# A nanobody against a Streptosporangiaceae DUF1963 protein

The nanobody covers a surface of the DUF1963 domain-containing protein from Streptosporangiaceae that consists of a stretch of strand and its surrounding loops, with a mix of aromatic, charged and small residues. All structures and binding outcomes here are computed predictions, and none has been measured in a laboratory.

Target sequence: MITDDDPAYVMFFKDAAGPVDEFVTRFDGDPDWVGEAQWPLCARRDHPMAFVGQFRLPGDELHMAYLFMCGGCEETWEPEAGKNALIVQPGRVPSFITTMVPSWEPSPGGGVLVDLEPACPGDLDVFKSRMYGSPAWLRDEEYPPGGPWSFLFQLDACSEWCPLDLGEGGVGYGFISGDGQEGRFLWQCI

Starting nanobody: QVQLQESGGGLVQAGGSLRLSCAASGRSLFAYSTGWYRQAPGKEREFVATISWDGDTEYADSVKGRFTISRDNAKNTVYLQMNSLKPEDTAVYYCAATDWDDDEITDDESSFAYWGQGTQVTVSS

Here is the predicted structure of the unmutated complex.
Amino acid sequence: MITDDDPAYVMFFKDAAGPVDEFVTRFDGDPDWVGEAQWPLCARRDHPMAFVGQFRLPGDELHMAYLFMCGGCEETWEPEAGKNALIVQPGRVPSFITTMVPSWEPSPGGGVLVDLEPACPGDLDVFKSRMYGSPAWLRDEEYPPGGPWSFLFQLDACSEWCPLDLGEGGVGYGFISGDGQEGRFLWQCI
Amino acid sequence: QVQLQESGGGLVQAGGSLRLSCAASGRSLFAYSTGWYRQAPGKEREFVATISWDGDTEYADSVKGRFTISRDNAKNTVYLQMNSLKPEDTAVYYCAATDWDDDEITDDESSFAYWGQGTQVTVSS
Repeated sequence: MITDDDPAYVMFFKDAAGPVDEFVTRFDGDPDWVGEAQWPLCARRDHPMAFVGQFRLPGDELHMAYLFMCGGCEETWEPEAGKNALIVQPGRVPSFITTMVPSWEPSPGGGVLVDLEPACPGDLDVFKSRMYGSPAWLRDEEYPPGGPWSFLFQLDACSEWCPLDLGEGGVGYGFISGDGQEGRFLWQCI
Repeated sequence: QVQLQESGGGLVQAGGSLRLSCAASGRSLFAYSTGWYRQAPGKEREFVATISWDGDTEYADSVKGRFTISRDNAKNTVYLQMNSLKPEDTAVYYCAATDWDDDEITDDESSFAYWGQGTQVTVSS
């Protein structure tokens, strides 16, 4: 179970130098699906969303979250507009997300690896890309509808590396439901 | 990050054919638009062809009916079949890919974030 009291870890990014282990936290590349692929479609025109990255969730069992975002769409900052998706496997796809199974197998390897380092106290006062702990809200606190939600990660567009276009000075926030079955993503900008 | 590598360029007689390939690595091109641009000496880079994620295509008027863009998702490769080549087709040909998903076909150069290094096509009279 993920809680606000869990230690936070700052993300450091590096390009993969060769083959990458499956089911690790990383960005870019193709998803390492635990089960059958659940590639989300953008609600606007039902085209596949861009894969952003994947996150290994804590626990003994294999449990993954996969972040997608529609490029060039409005409302990609909204957690339930169908313009982004944080797919969880094993998990439950929300009713406002339609998925597809691609007709091809993903290519192995590649991507941007993530090194997680324990956060220092000063790290928690800034918007650094990190996992666990509590969110540093760029604007007012903004949790997804429903709940309860546990904070999983934040991504800082102003850092040396960010996988997403989050507007001007944006920060993205990822959440996992209390039962660990659903994800949500939202972002804020200046 | 996607890396694009063009191949298949070379010297060909007018009226001949060439097939260019663009192999992508790092991620699948499935959800993205890809395309071909070309640049002749002393000229600005110009649009040649694009293909969307679902197979819709667009061509520059100067190549319609002679060039065909296609994609093989299993090989993560985009092709440009060039037939009835003319000396004015002489250029460096670049493969390009968007970094976003959109079901509208695009010929806008600014939409393409990733570019290959180019392959030379020379058409002799």

Residues are numbered sequentially along each chain, not by an antibody scheme. Each mutant is made from the best design so far and compared with it.

## The central strand and its flanks

G26N+S28D+D101H is predicted to bind far worse than the start. Beforehand, binder S28 hydrogen-bonds to target D30, binder D101 hydrogen-bonds to target H47 and the G71 backbone, and binder G26 only grazes the surface. The mutant has no reliable pose. An aspartate facing target D30 may be repelled, but the three changes cannot be separated.

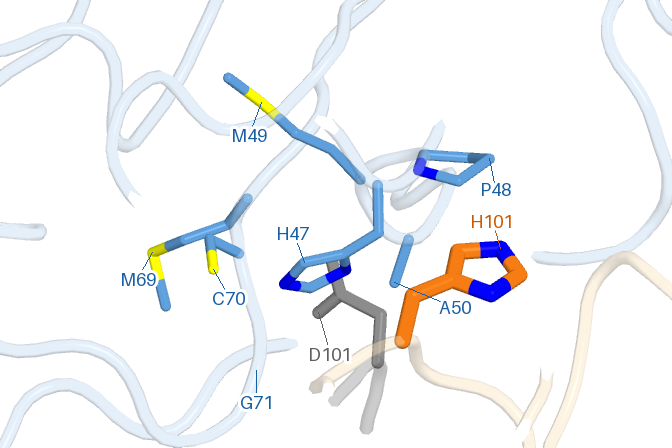
D101H beside target H47 and G71, with the old side chain gray, the new one orange and target residues blue. Only one of the repeated predictions is pictured each time, with dashes for its possible hydrogen bonds; only those that persist from model to model count as bonds in the text.

D101Y+S111D+F112Y scores about level with the start and is not kept. The tyrosine at 101 rests against target H47 without the aspartate's hydrogen bonds, while binder positions 111 and 112 stay off the interface. New packing by binder W53 on target D46, and by binder W100 on target A50 and M69, may offset the loss.

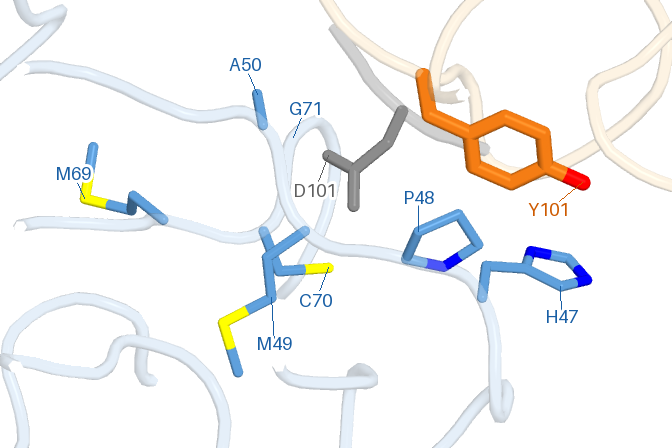
D101Y near target H47, P48 and G71.

F30Y+Y32W+D103E is a much poorer predicted binder. In the starting design, binder F30 lies against target P48, M100 and W104, binder Y32 meets target A50, and binder D103 forms a salt bridge with target R45. Every replacement is larger, so crowding is plausible, but there is no dependable model of the complex to confirm it.

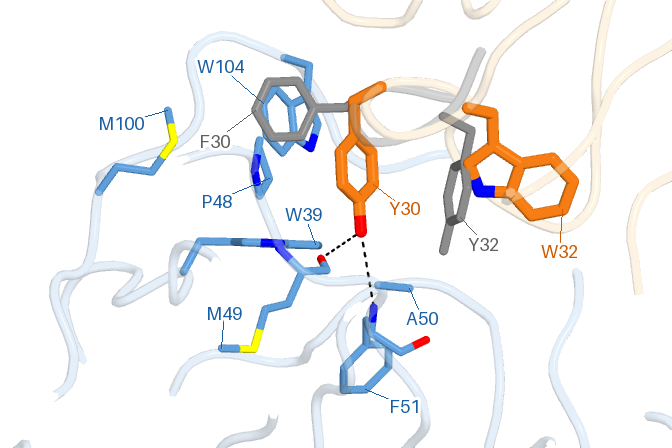
F30Y and Y32W with target P48, A50, M100 and W104.

F30N alone is expected to be a weaker binder. A small polar amide replaces the ring that covers target P48, M100 and W104, and the binder's placement becomes uncertain. This largely nonpolar patch probably needs a hydrophobic partner.

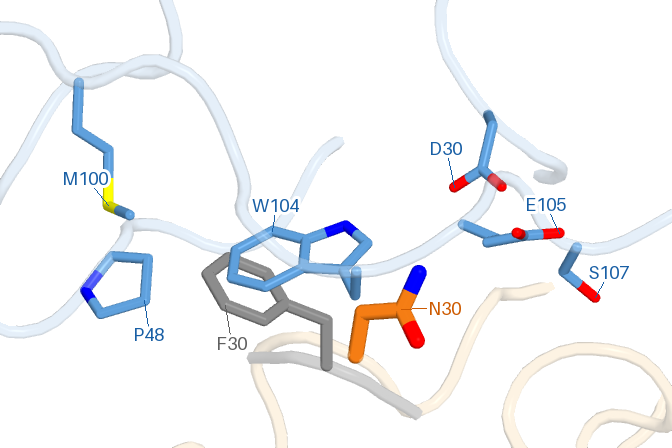
F30N with target P48, M100 and W104.

Y32W+W53Y+E104D scores far below the start. The original side chains meet target A50 (from Y32), H47 and P48 (from W53), and R45 (a salt bridge from E104). A smaller ring at 53 and a shorter acid at 104 might reach their partners less well, although no pose is firm enough to show this.

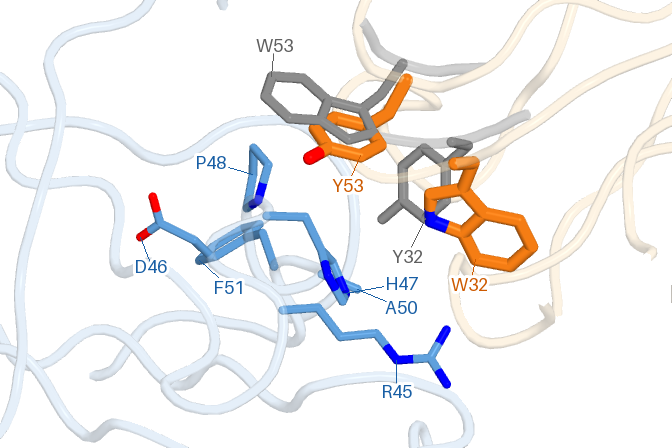
W53Y and Y32W along target H47, P48 and A50.

## CDR3 and the target loop around G72

D99W is predicted to bind more tightly and becomes the best design so far. The aspartate has no lasting target contact, whereas the tryptophan lies against target G71 and G72. Glycines leave the backbone exposed, which likely suits a broad, flat ring. The binder also shifts: its R27 gains a hydrogen bond to the target P163 backbone and its A31 reaches target A50, while its Q1 and S28 lose backbone hydrogen bonds to target D28 and D30.

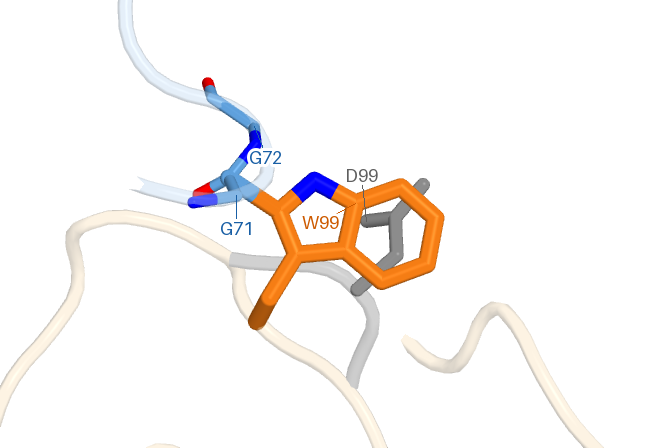
D99W by target G71 and G72, with the old binder overlaid on the new pose.

Adding S52E+W100Y+D101Y gives a better predicted binder, and all three changes are carried forward with D99W. Binder position 100 moves from target G72 to H47, while position 101, which only skims target R45 and H47 after the shift, now settles on G72. Binder D102 gains contact with target C73, a hydrogen bond to the E74 backbone and a salt bridge with K83. Position 52 has no steady contact either way. The rearranged CDR3 plausibly explains the gain, but no single change can be credited.

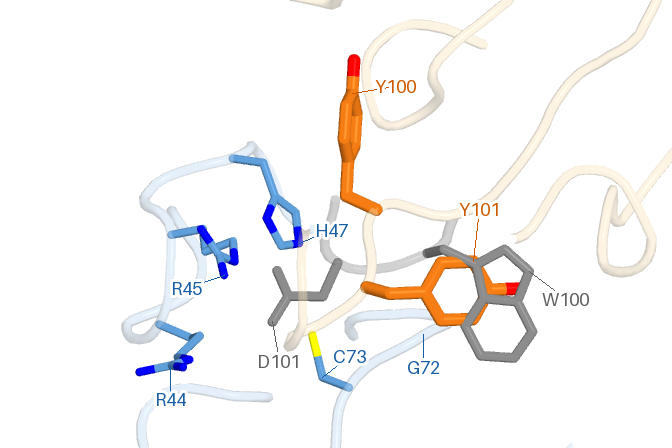
W100Y and D101Y with target H47, G72 and C73.

## CDR1 against target P48 and A50

A31P+D56S+T98S is predicted to bind worse than this new best design. Binder A31 sits against target P48 and A50, whereas proline meets W39, P48 and W104 in a shifted pose. Binder S28 gains hydrogen bonds, but binder F30 loses target W39 and P48, suggesting that proline displaces its neighbor. Positions 56 and 98 make no steady contact before or after.

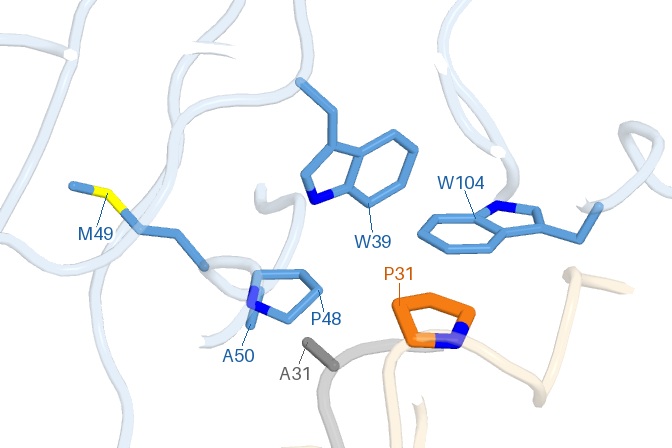
A31P among target W39, P48 and W104.

On its own, A31P scores far below the best design so far. Proline retains target P48 and A50 and adds W39, so the contacts do not explain the drop. Its rigid backbone and missing amide hydrogen may suit CDR1 poorly.

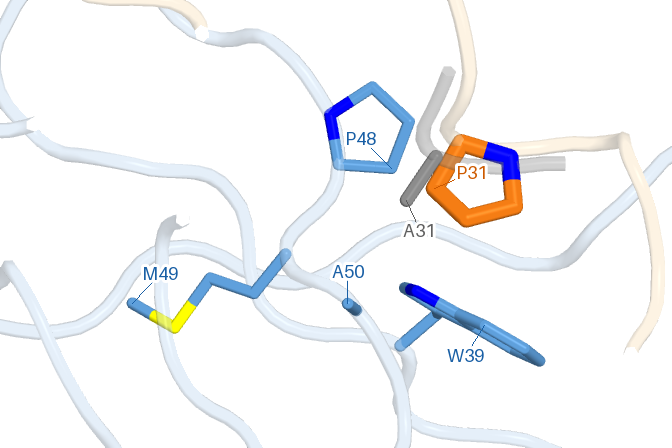
A31P with target W39, P48 and A50.

A31P+T98S+E104D is expected to be a much weaker binder. Here proline lies along target P48, M49 and A50. Binder position 98 stays off the target, and either acid at 104 only brushes target R45. Given its effect alone, proline is the likeliest cause.

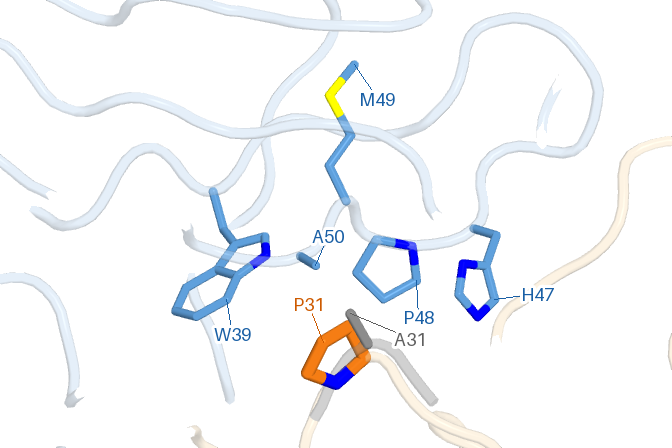
A31P beside target P48, M49 and A50.

## The loops on either side of the strand

D102G is predicted to bind more weakly. The aspartate rests against target R44 and C73, hydrogen-bonds to the E74 backbone and pairs with K83, and glycine keeps none of this. The isolated change supports a role for an acid beside these basic residues, though added loop flexibility could also contribute.

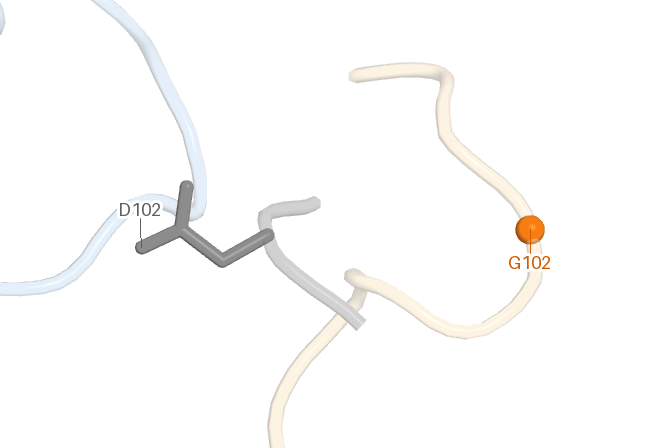
D102G, with the old binder overlaid on the new pose and no target residue near enough to draw.

F30M+W99S+D102Y makes a far poorer predicted binder. Of the target patch formed by W39, P48, M100 and W104, methionine at 30 retains only W104. Serine at 99 gives up target G71 and G72 for a faint touch on A50, and tyrosine at 102 trades the aspartate's polar bonds for a graze of target G71. The pose shifts, probably because several anchors weaken together.

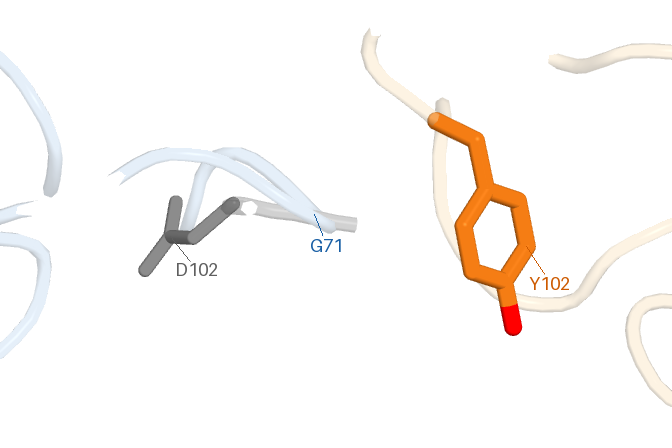
D102Y near target G71, with the old binder superposed on the new pose.

## CDR1 and the patch around target W39

With A31Y, the design is predicted to bind far worse. Tyrosine keeps target P48 and A50 and reaches W39, but the binder moves. Despite some new contacts, it loses hydrogen bonds from its G26, R27 and A74 to target G29, P163 and S107, respectively. The ring seems too large for the space that alanine occupies.

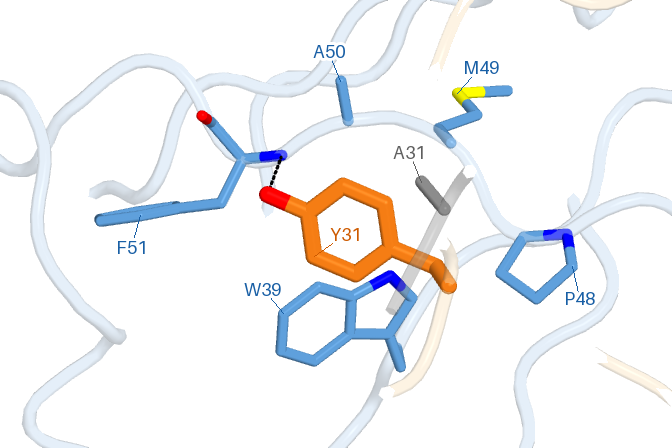
A31Y with target W39, P48, A50 and F51.

F30L scores below the best design so far. Leucine still meets target W39, P48 and W104, but exchanges M100 for P102. Hydrophobicity alone appears insufficient, and the flat phenylalanine ring may fill this patch better than a branched chain.

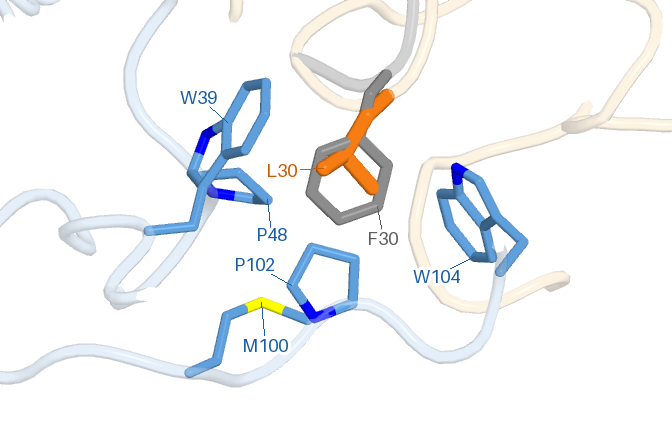
F30L among target W39, P48, M100, P102 and W104.

## Around target H47 and P48

Y100R is expected to be a far weaker binder. Tyrosine leans on target H47, while arginine finds no stable partner. Binder Y101 moves from target G72 to H47, and binder D102 loses its packing on target R44 and C73. The ring at 100 may therefore organize its neighbors, and a positive charge may be unwelcome near target R44 and R45.

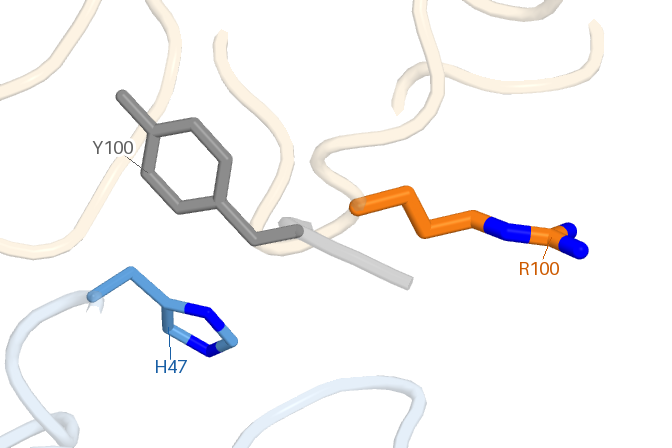
Y100R beside target H47.

W53N is predicted to bind much more weakly. Tryptophan spans target H47, P48 and M100, whereas asparagine keeps H47 and hydrogen-bonds to the P48 backbone. The pose shifts, with binder S28 and Y32 gaining hydrogen bonds as G26 and R27 lose theirs to target G29 and P163. The new polar contacts apparently cannot replace the broad ring.

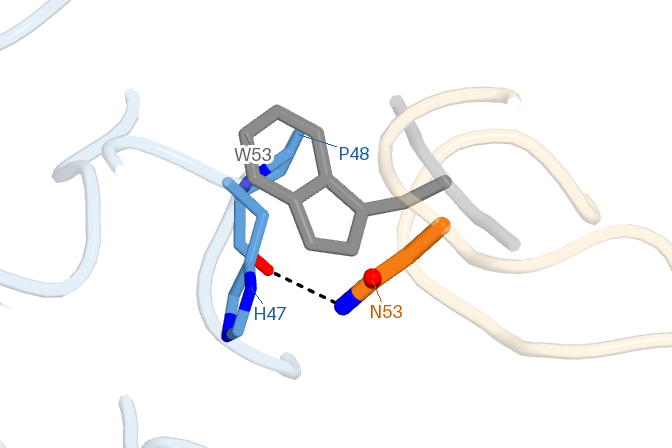
W53N by target H47 and P48, with the old binder overlaid on the new pose.

T98S+Y100L+D102G scores far below the best design so far. Leucine at 100 leaves target H47 and scarcely reaches G71. Glycine at 102 makes a backbone hydrogen bond to H47 but loses the links to target R44, C73, E74 and K83, while position 98 remains out of contact. The binder shifts, and the result fits the separate losses seen at 100 and 102.

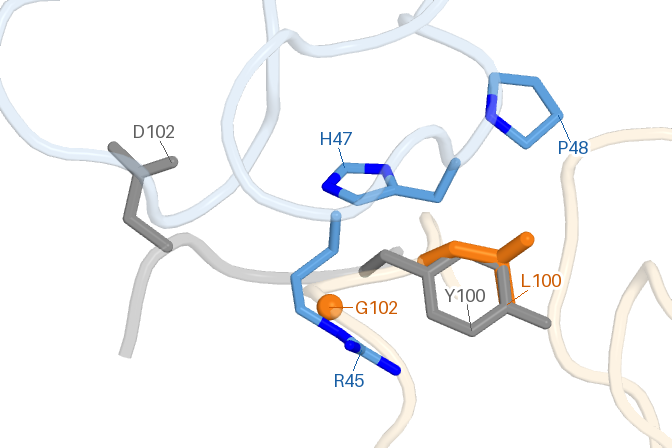
D102G and Y100L near target R45, H47 and P48, with the old binder superposed on the new pose.

A31F is a much poorer predicted binder. A bulky ring replaces the methyl group that fits against target P48 and A50, and the complex can no longer be modelled with confidence. As with tyrosine, lack of room is a reasonable inference.

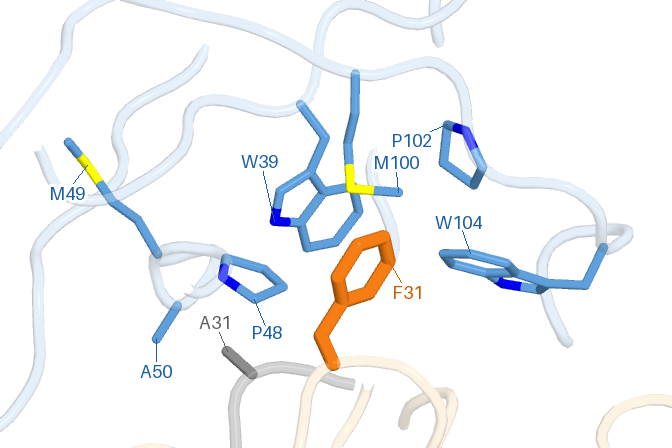
A31F with target W39, P48, A50 and W104.

## The whole interface

The best design overall carries S52E+D99W+W100Y+D101Y and is predicted to bind far better than the start, with a confidently modelled interface.

Final nanobody: QVQLQESGGGLVQAGGSLRLSCAASGRSLFAYSTGWYRQAPGKEREFVATIEWDGDTEYADSVKGRFTISRDNAKNTVYLQMNSLKPEDTAVYYCAATWYYDDEITDDESSFAYWGQGTQVTVSS

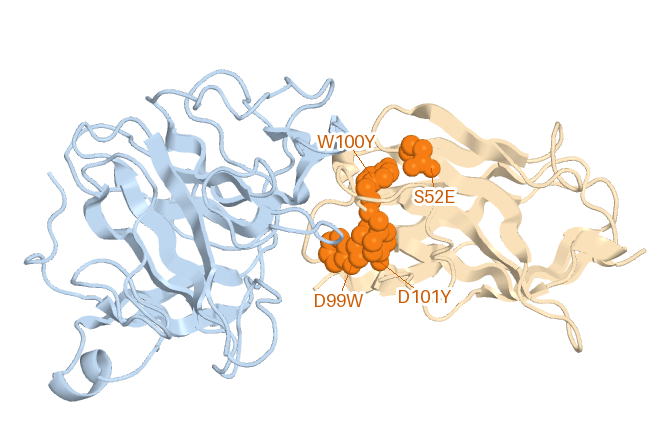
The final complex, with the target pale blue, the binder pale orange and side chains that differ from the start as orange spheres.

Over the target's strand and the neighboring nonpolar patch, the predictions favor phenylalanine at binder position 30, a small alanine at 31 and tryptophan at 53. In CDR3 they favor tryptophan at 99 against target G71 and G72, tyrosine at 100 on target H47, and aspartate at 102 facing target K83 and the E74 backbone. Tyrosine at 101 also covers target G72, though neither it nor binder E52 is tested alone. Binder R27, never varied, adds a salt bridge to target D28.

The predictions argue against proline or an aromatic ring at 31, asparagine or leucine at 30, a small polar residue at 53, arginine at 100 and removal of the acid at 102. Overall, they favor aromatic faces on the target's rings and exposed backbone, a small side chain where CDR1 meets the strand, and an acid beside the target's basic loop residues.